# A nanobody against a Thermoanaerobacter transglutaminase domain protein

The surface covered by this nanobody (VHH) lay on a transglutaminase domain protein from Thermoanaerobacter. It was mostly helical, mixing exposed hydrophobic side chains with glutamates and an arginine, and it was bordered by the loop at the end of the chain.

The target sequence, possibly one domain of the protein: MVIYYYEKIVKYLAKKGLKKLDTETPLEYQKKVLGNGYIGFSEVTRIYNETVYGGKTPSQEEVGYLKEFIKELKKKRQLNLKRI

The starting nanobody: QVQLQESGGGLVQAGGSLRLSCAASGRTSRTIWMGWFRQAPGKEREFVAAIIWRDGLTNYADSVKGRFTISRDNAKNTVYLQMNSLKPEDTAVYYCAALVYLRGGRMRTYWGQGTQVTVSS

Computed backbone of the complex, before any changes:
């Protein structure tokens, strides 16, 4: 579930010119994304790393955050404000 | 509910410095990040700098790297933006912003009222 949402988020960010390279770790990619004003992606990366590499089961709230981040990325008006 | 109070804007000559402050009050315990955006006349609001609250990591727009420094006073829930080597291109309204967790994984960005920074040549 977390991997699915992370991959969706990365796909939407790639449409905005923030493509994740195969050679980039999640933290390296995060640096590029945050530098473009999507600061809320820091929480996306934390949830991903703790789940995938840390073996932690994500909470319902953490899954909700990923879903809300995708929702905000899809909004045309929100895309230009970089509010997340 | 979070309220953001900005201060420190003004008029400065090119090459000068200013320090902005933003104090957060209200339900600040679930803050994801705090930072600064700016908007020049006729332009879209753009990212300047932010601190991730969990670990204190800082991020900067390329246009301000090496000239601006964001810092915080954790006890006061306050962020600062030290702006050095100011250029006329830095002229804008500077907004403090904070992203906060809400219930159910929702999130909200709160914005300050903005403070004018004017850099004369």

All structures and all shifts in binding described here were computed, not measured. Numbering is sequential along each chain and follows no antibody scheme, and residues belong to the binder unless assigned to the target.

At the start, CDR1 paired R30 with target E61 and placed I32 against target Y65. W33, F47 and A50 gathered around target I39, while CDR2 reached target L34, S42, E43 and R46. CDR3 lay across target Y65 and extended to the terminal loop. Each mutant was built on, and compared with, the best design so far, called the baseline.

## CDR3 and the helix around target Y65

The first mutant combined T31→I with Y101→R. T31 in CDR1 had no lasting contact, whereas Y101 in CDR3 hydrogen-bonded to target E43 and packed against target E43, E61 and Y65. It would seem that the pair left predicted affinity far lower. No reliable bound pose emerged, so the loss of the tyrosine's packing was only a plausible cause.

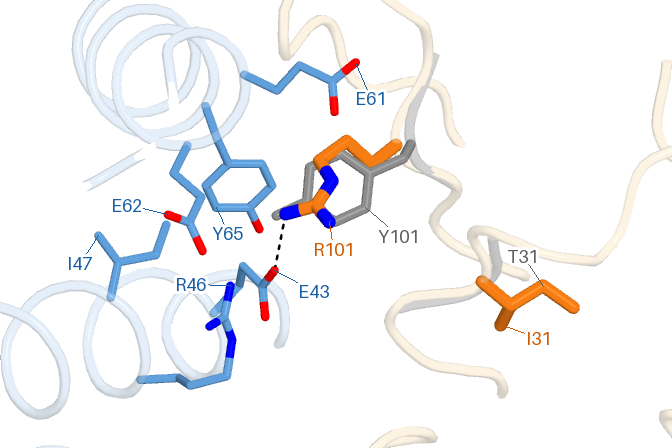
Y101→R and T31→I near target E43, E61 and Y65, with old side chains in gray, new ones in orange and target residues in blue. Dashes in these pictures mark polar contacts in a single prediction; some don't hold up in repeat predictions, and the text doesn't count them.

L102→E and R108→K both fell in CDR3, where L102 grazed target E61 and R108 had no steady partner. Our calculations indicated that they strongly disfavored complex formation. The binder could not be placed with confidence. A glutamate near target E61 may have been repelled, although the two changes were not separated.

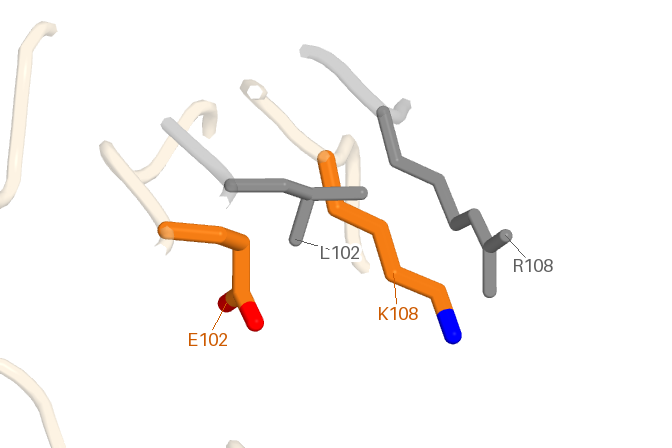
L102→E and R108→K, with no target residue near enough to be drawn.

L57→D changed a CDR2 residue with no regular contact, and M107→V shortened a CDR3 side chain that rested on target Y65, E68, F69 and I84. When they were introduced into the baseline, predicted binding improved, and both were carried forward. D57 brushed target K31, while V107 kept only the packing on target Y65. A compact valine may have been less costly to hold still than methionine, or the aspartate may have gained a weak attraction to the lysine.

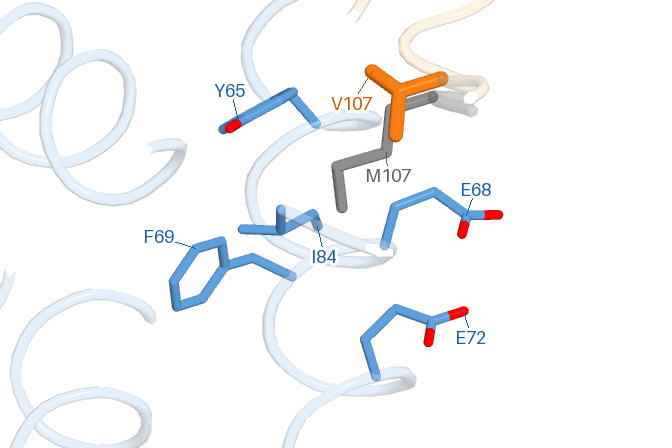
M107→V beside target Y65, E68, F69 and I84.

Next, Y101→R was paired with V107→I. Both old residues lay on target Y65, and the tyrosine also engaged target E43 and E61. Modelled affinity appeared to end up much lower. R101 formed a salt bridge with target E43 and still met target E61, but it left target Y65 and approached the like charge of target R46. I107 touched target Y65 and E68. The salt bridge probably could not repay the repulsion and the lost aromatic packing.

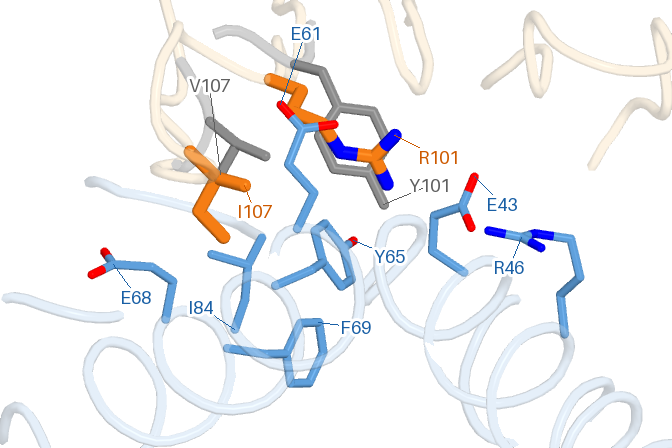
Y101→R and V107→I among target E43, R46, Y65 and E68.

Y101→F removed the hydroxyl of the tyrosine bonded to target E43, while G105→I enlarged a CDR3 glycine that skimmed target E61, G64, Y65 and E68. The calculations indicated that complex formation was heavily disfavored. F101 packed only on target Y65, and I105 met target E61 and G64. The missing hydrogen bond, crowding against the helix, or both could have been responsible.

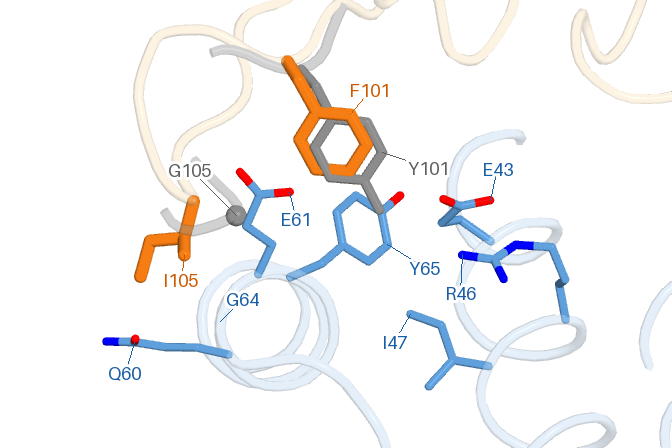
Y101→F and G105→I with target E43, E61, G64 and Y65.

## The target's terminal loop and the CDR2 edge

G105→L replaced the same lightly touching glycine, and T109→H replaced a CDR3 threonine that packed on target K82 and hydrogen-bonded to the backbone of target R83. With these in the baseline, predicted binding was greatly weakened. H109 bonded to the backbone of target K82 and R83, L105 rested on target E61, and R54 gained a salt bridge with target E50. These added contacts did not explain the loss, though the loop may have needed glycine's flexibility.

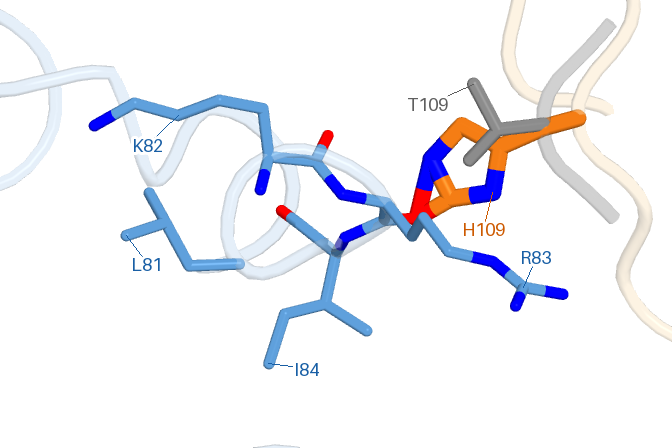
T109→H beside target L81, K82, R83 and I84.

L99→G removed a CDR3 side chain lying on target I84, and Y101→R again replaced the tyrosine between target E43, E61 and Y65. It would seem that they left computed affinity lower. G99 made no steady contact and R101 scarcely reached target E43. New packing of I32 on target E43 and W111 on target R83 apparently fell short of compensating.

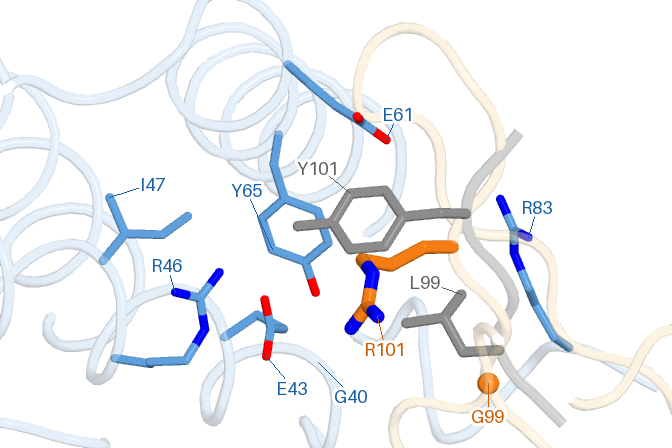
Y101→R and L99→G near target E43, R46, Y65 and R83.

In CDR2, I52→V trimmed a residue packed against target L34 and S42, and T58→V altered one that grazed target K31. Our calculations indicated that the pair favored complex formation, and this mutant became the baseline. V52 retained target S42, V58 had no lasting contact, and framework residues F37 and W111 now packed on target R83. A small reseating of the binder could explain those distant gains, but neither change could be credited alone.

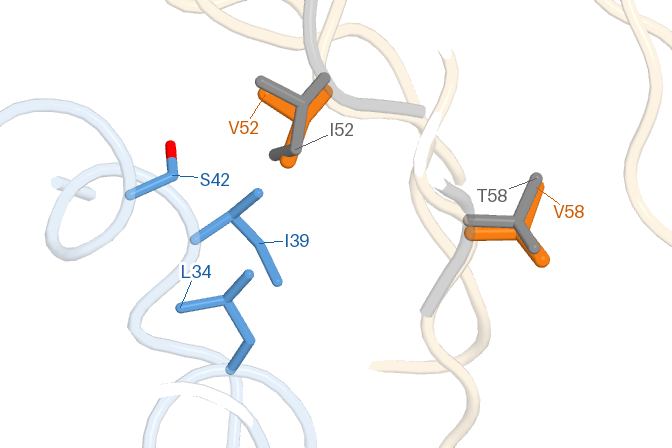
I52→V and T58→V with target L34, I39 and S42.

## The surface around target E43 and E61

G105→H and R106→Y placed rings on neighboring CDR3 positions, where the glycine skimmed the helix around target G64 and the arginine just reached target E68. Once they were introduced, modelled binding was much weaker. Both new residues made only glancing contacts, and F37 and W111 left target R83, although R54 gained a salt bridge with target E50. The added bulk may have shifted the binder without supplying useful packing.

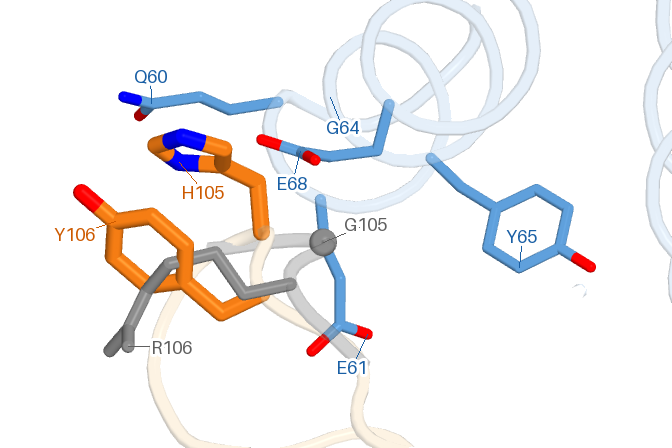
G105→H and R106→Y facing target E61, G64, Y65 and E68.

Y101→P and V107→Q replaced two residues packed on target Y65, the first also bonded to target E43. Expected affinity seemed to fall a long way. No dependable pose was found. Proline could supply neither the aromatic ring nor the hydroxyl, and glutamine made a hydrophobic contact polar, so the hold on target Y65 had probably suffered.

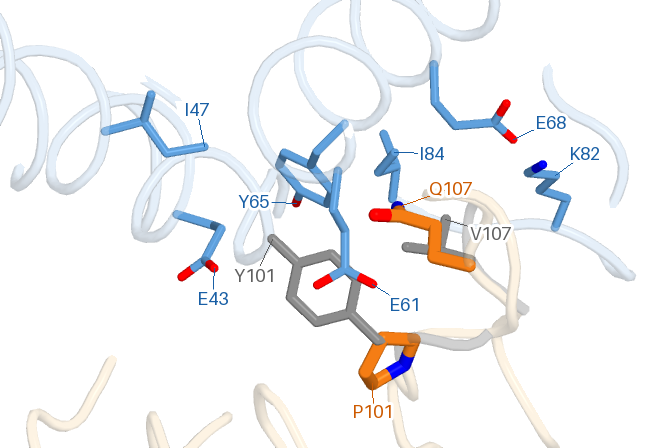
V107→Q and Y101→P laid onto the earlier design's pose, with target E43, E61, Y65 and E68.

Y101→S came with T109→P, at positions that hydrogen-bonded to target E43 and the backbone of target R83, respectively. By our calculations, complex formation was strongly disfavored. The binding geometry was left uncertain. Serine was presumably too short to stand in for tyrosine, and proline lacked the hydrogen-bond donors of threonine.

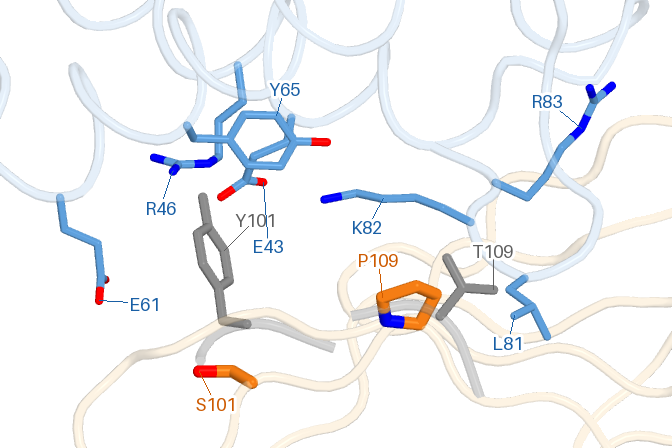
T109→P and Y101→S laid onto the earlier design's pose, with target E43, Y65, K82 and R83.

R54→D reversed the charge of a CDR2 residue that formed a salt bridge with target E43 and packed on the like-charged target R46. Alongside it, L99→W enlarged the side chain on target I84. When both entered the baseline, predicted binding dropped sharply. There was no trustworthy pose to inspect, but repulsion from target E43 and crowding by tryptophan were both possible.

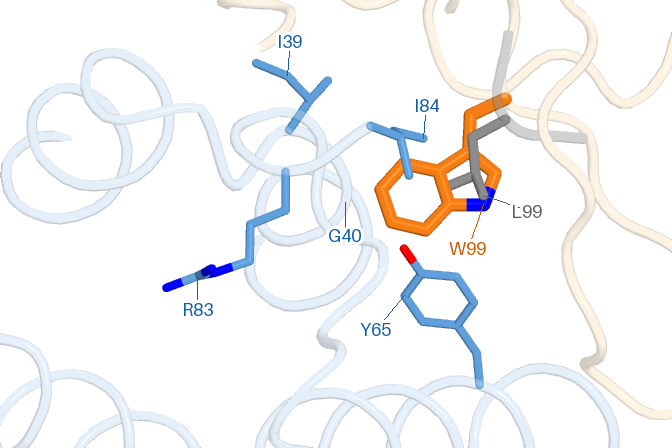
L99→W among target I39, G40, Y65, R83 and I84.

Y101→A removed the ring that met target E43, E61 and Y65, while G104→R replaced a CDR3 glycine brushing target E61 and G64. It would seem that predicted affinity was left far lower. The model settled on no convincing complex. Any attraction between the arginine and target E61 was probably outweighed by lost packing or a disturbed loop.

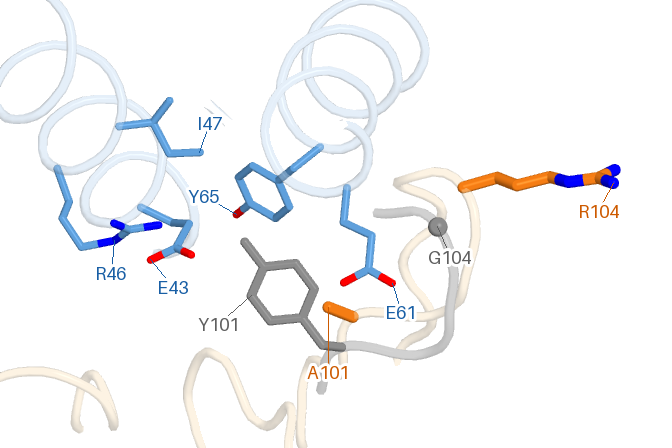
Y101→A and G104→R near target E43, R46, E61 and Y65.

R54→P removed the arginine paired with target E43, and G105→W put a large ring where glycine had lightly met the target helix. The calculations indicated that these greatly disfavored the complex. W105 packed on target E61, G64 and E68, but P54 only grazed target R46. R30 switched from target E61 to target E43, near the positive target R46, and F37 and W111 lost target R83. This suggested that the binder had shifted in its site.

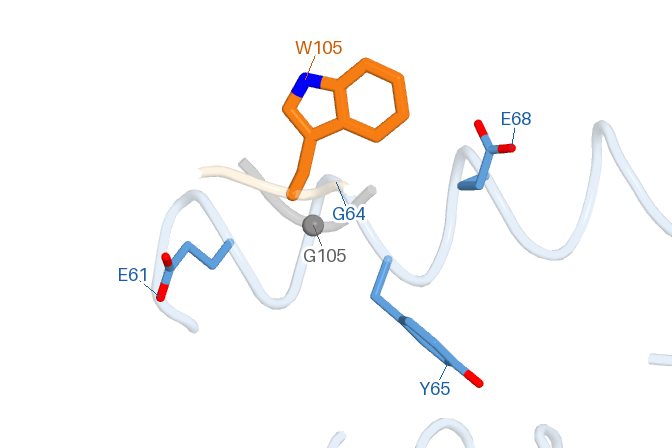
G105→W against target E61, G64, Y65 and E68.

D57→V and G105→L changed two lightly engaged residues, the aspartate now skimming target Q30 and L34 and the glycine lying by target G64. With them in place, computed binding was severely weakened. V57 had no steady partner, L105 packed on target Q60 and E61, and L99 gained target Y65. Again, extra packing at position 105 came with a loss, consistent with a loop that needed glycine there.

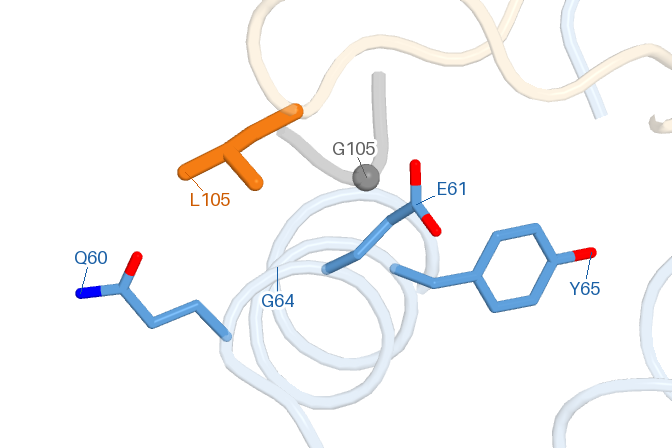
G105→L beside target Q60, E61, G64 and Y65.

## Where CDR1 and CDR3 meet target Y65

I32→R put a charge on the CDR1 residue resting on target Y65, and R54→N neutralized the partner of target E43. Our calculations indicated that complex formation was far less favorable. No pose was reliable, but the mutant had probably given up both a hydrophobic contact and a salt bridge.

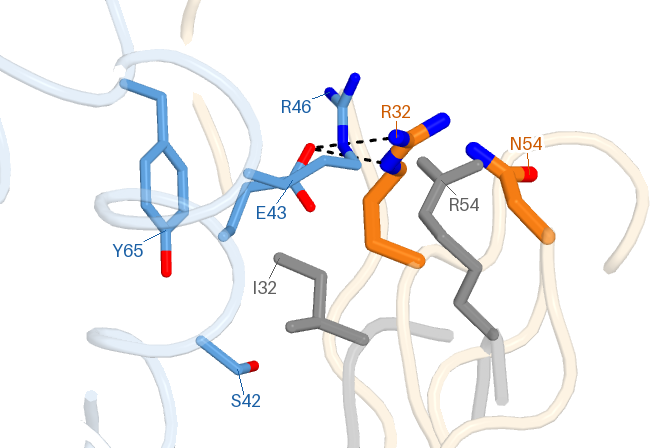
I32→R and R54→N with target S42, E43, R46 and Y65.

I32→K changed the same contact with target Y65, while G105→A added just a methyl group near target G64. On their introduction into the baseline, predicted binding was greatly weakened. The complex could not be modelled confidently. Lysine may have been poorly suited to a hydrophobic position, so whether alanine alone was tolerable remained open.

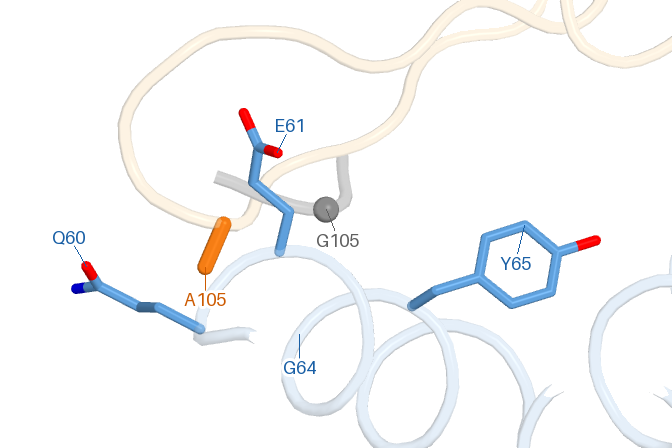
G105→A near target Q60, E61, G64 and Y65.

I32→T offered target Y65 a smaller, more polar neighbor, and G104→P replaced the glycine grazing target E61 and G64. Together they seemed to leave modelled affinity much lower. No clear binding mode emerged. Reduced hydrophobic packing and a stiffened CDR3 backbone were both reasonable explanations.

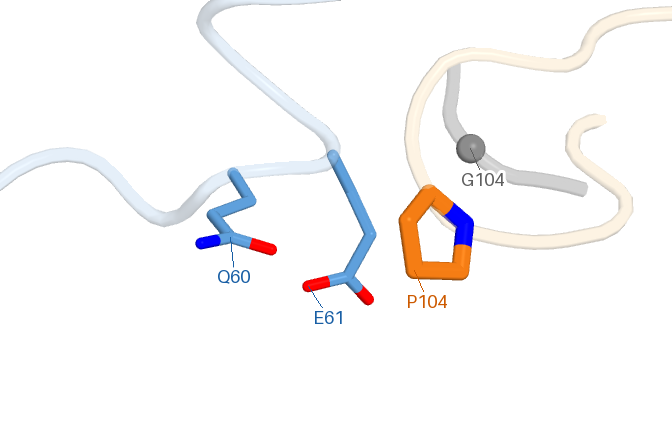
G104→P beside target Q60 and E61.

L99→G and V107→I altered the residues packed on target I84 and Y65, respectively. The calculations indicated that they disfavored complex formation. I107 reached target Y65 and F69, and R106 packed on target E68. However, G99 had no lasting contact, Y101 lost its hydrogen bond to target E43, and F37 and W111 left target R83. The leucine may have supported the loop as well as touching the target.

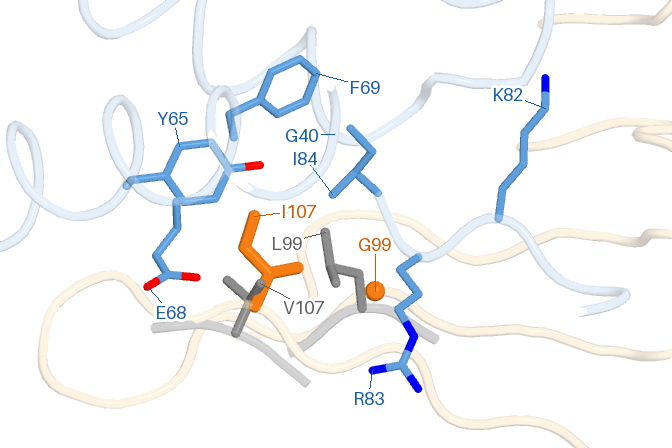
V107→I and L99→G with target Y65, F69, R83 and I84.

## The interface as a whole

The best design carried I52→V, L57→D, T58→V and M107→V. It was predicted to bind far better than the starting nanobody, and its interface was modelled with confidence.

Its sequence: QVQLQESGGGLVQAGGSLRLSCAASGRTSRTIWMGWFRQAPGKEREFVAAIVWRDGDVNYADSVKGRFTISRDNAKNTVYLQMNSLKPEDTAVYYCAALVYLRGGRVRTYWGQGTQVTVSS

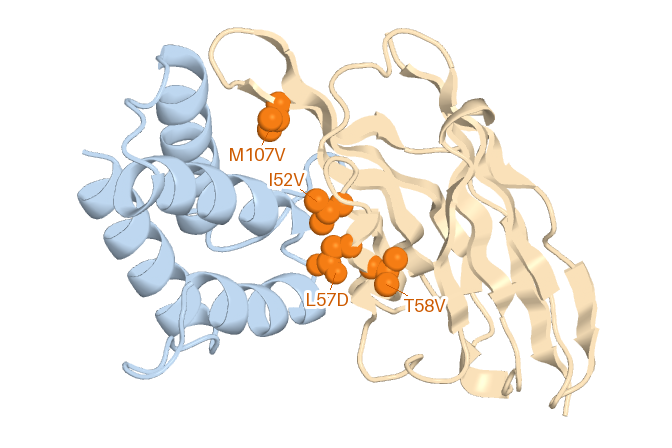
The whole final complex, with the target in pale blue, the binder in pale orange and the side chains that differ from the start as orange spheres.

The predictions favored a tyrosine at position 101, able both to pack on target Y65 and to hydrogen-bond to target E43, with modest hydrophobic side chains at 32 and 107 also meeting target Y65. They favored arginine at 54 opposite target E43, leucine at 99 on target I84, and threonine at 109 along the backbone of the target's terminal loop. Valines at 52 and 58 and aspartate at 57 suited the CDR2 edge. The cluster of W33, F47 and A50 on target I39, the salt bridge from R30 to target E61, and the packing of F37 and W111 on target R83 also supported the modelled interface, but those positions were never varied.

The predictions argued against replacing the glycines at 104 and 105, placing polar or charged residues at 32, or exchanging Y101 for a positive charge simply because target glutamates lay nearby. Because every mutant carried two changes, these preferences were inferred, most firmly at 101 and 105, where many substitutions agreed. Overall, the calculations favored modest changes around an intact core over larger side chains that added contacts.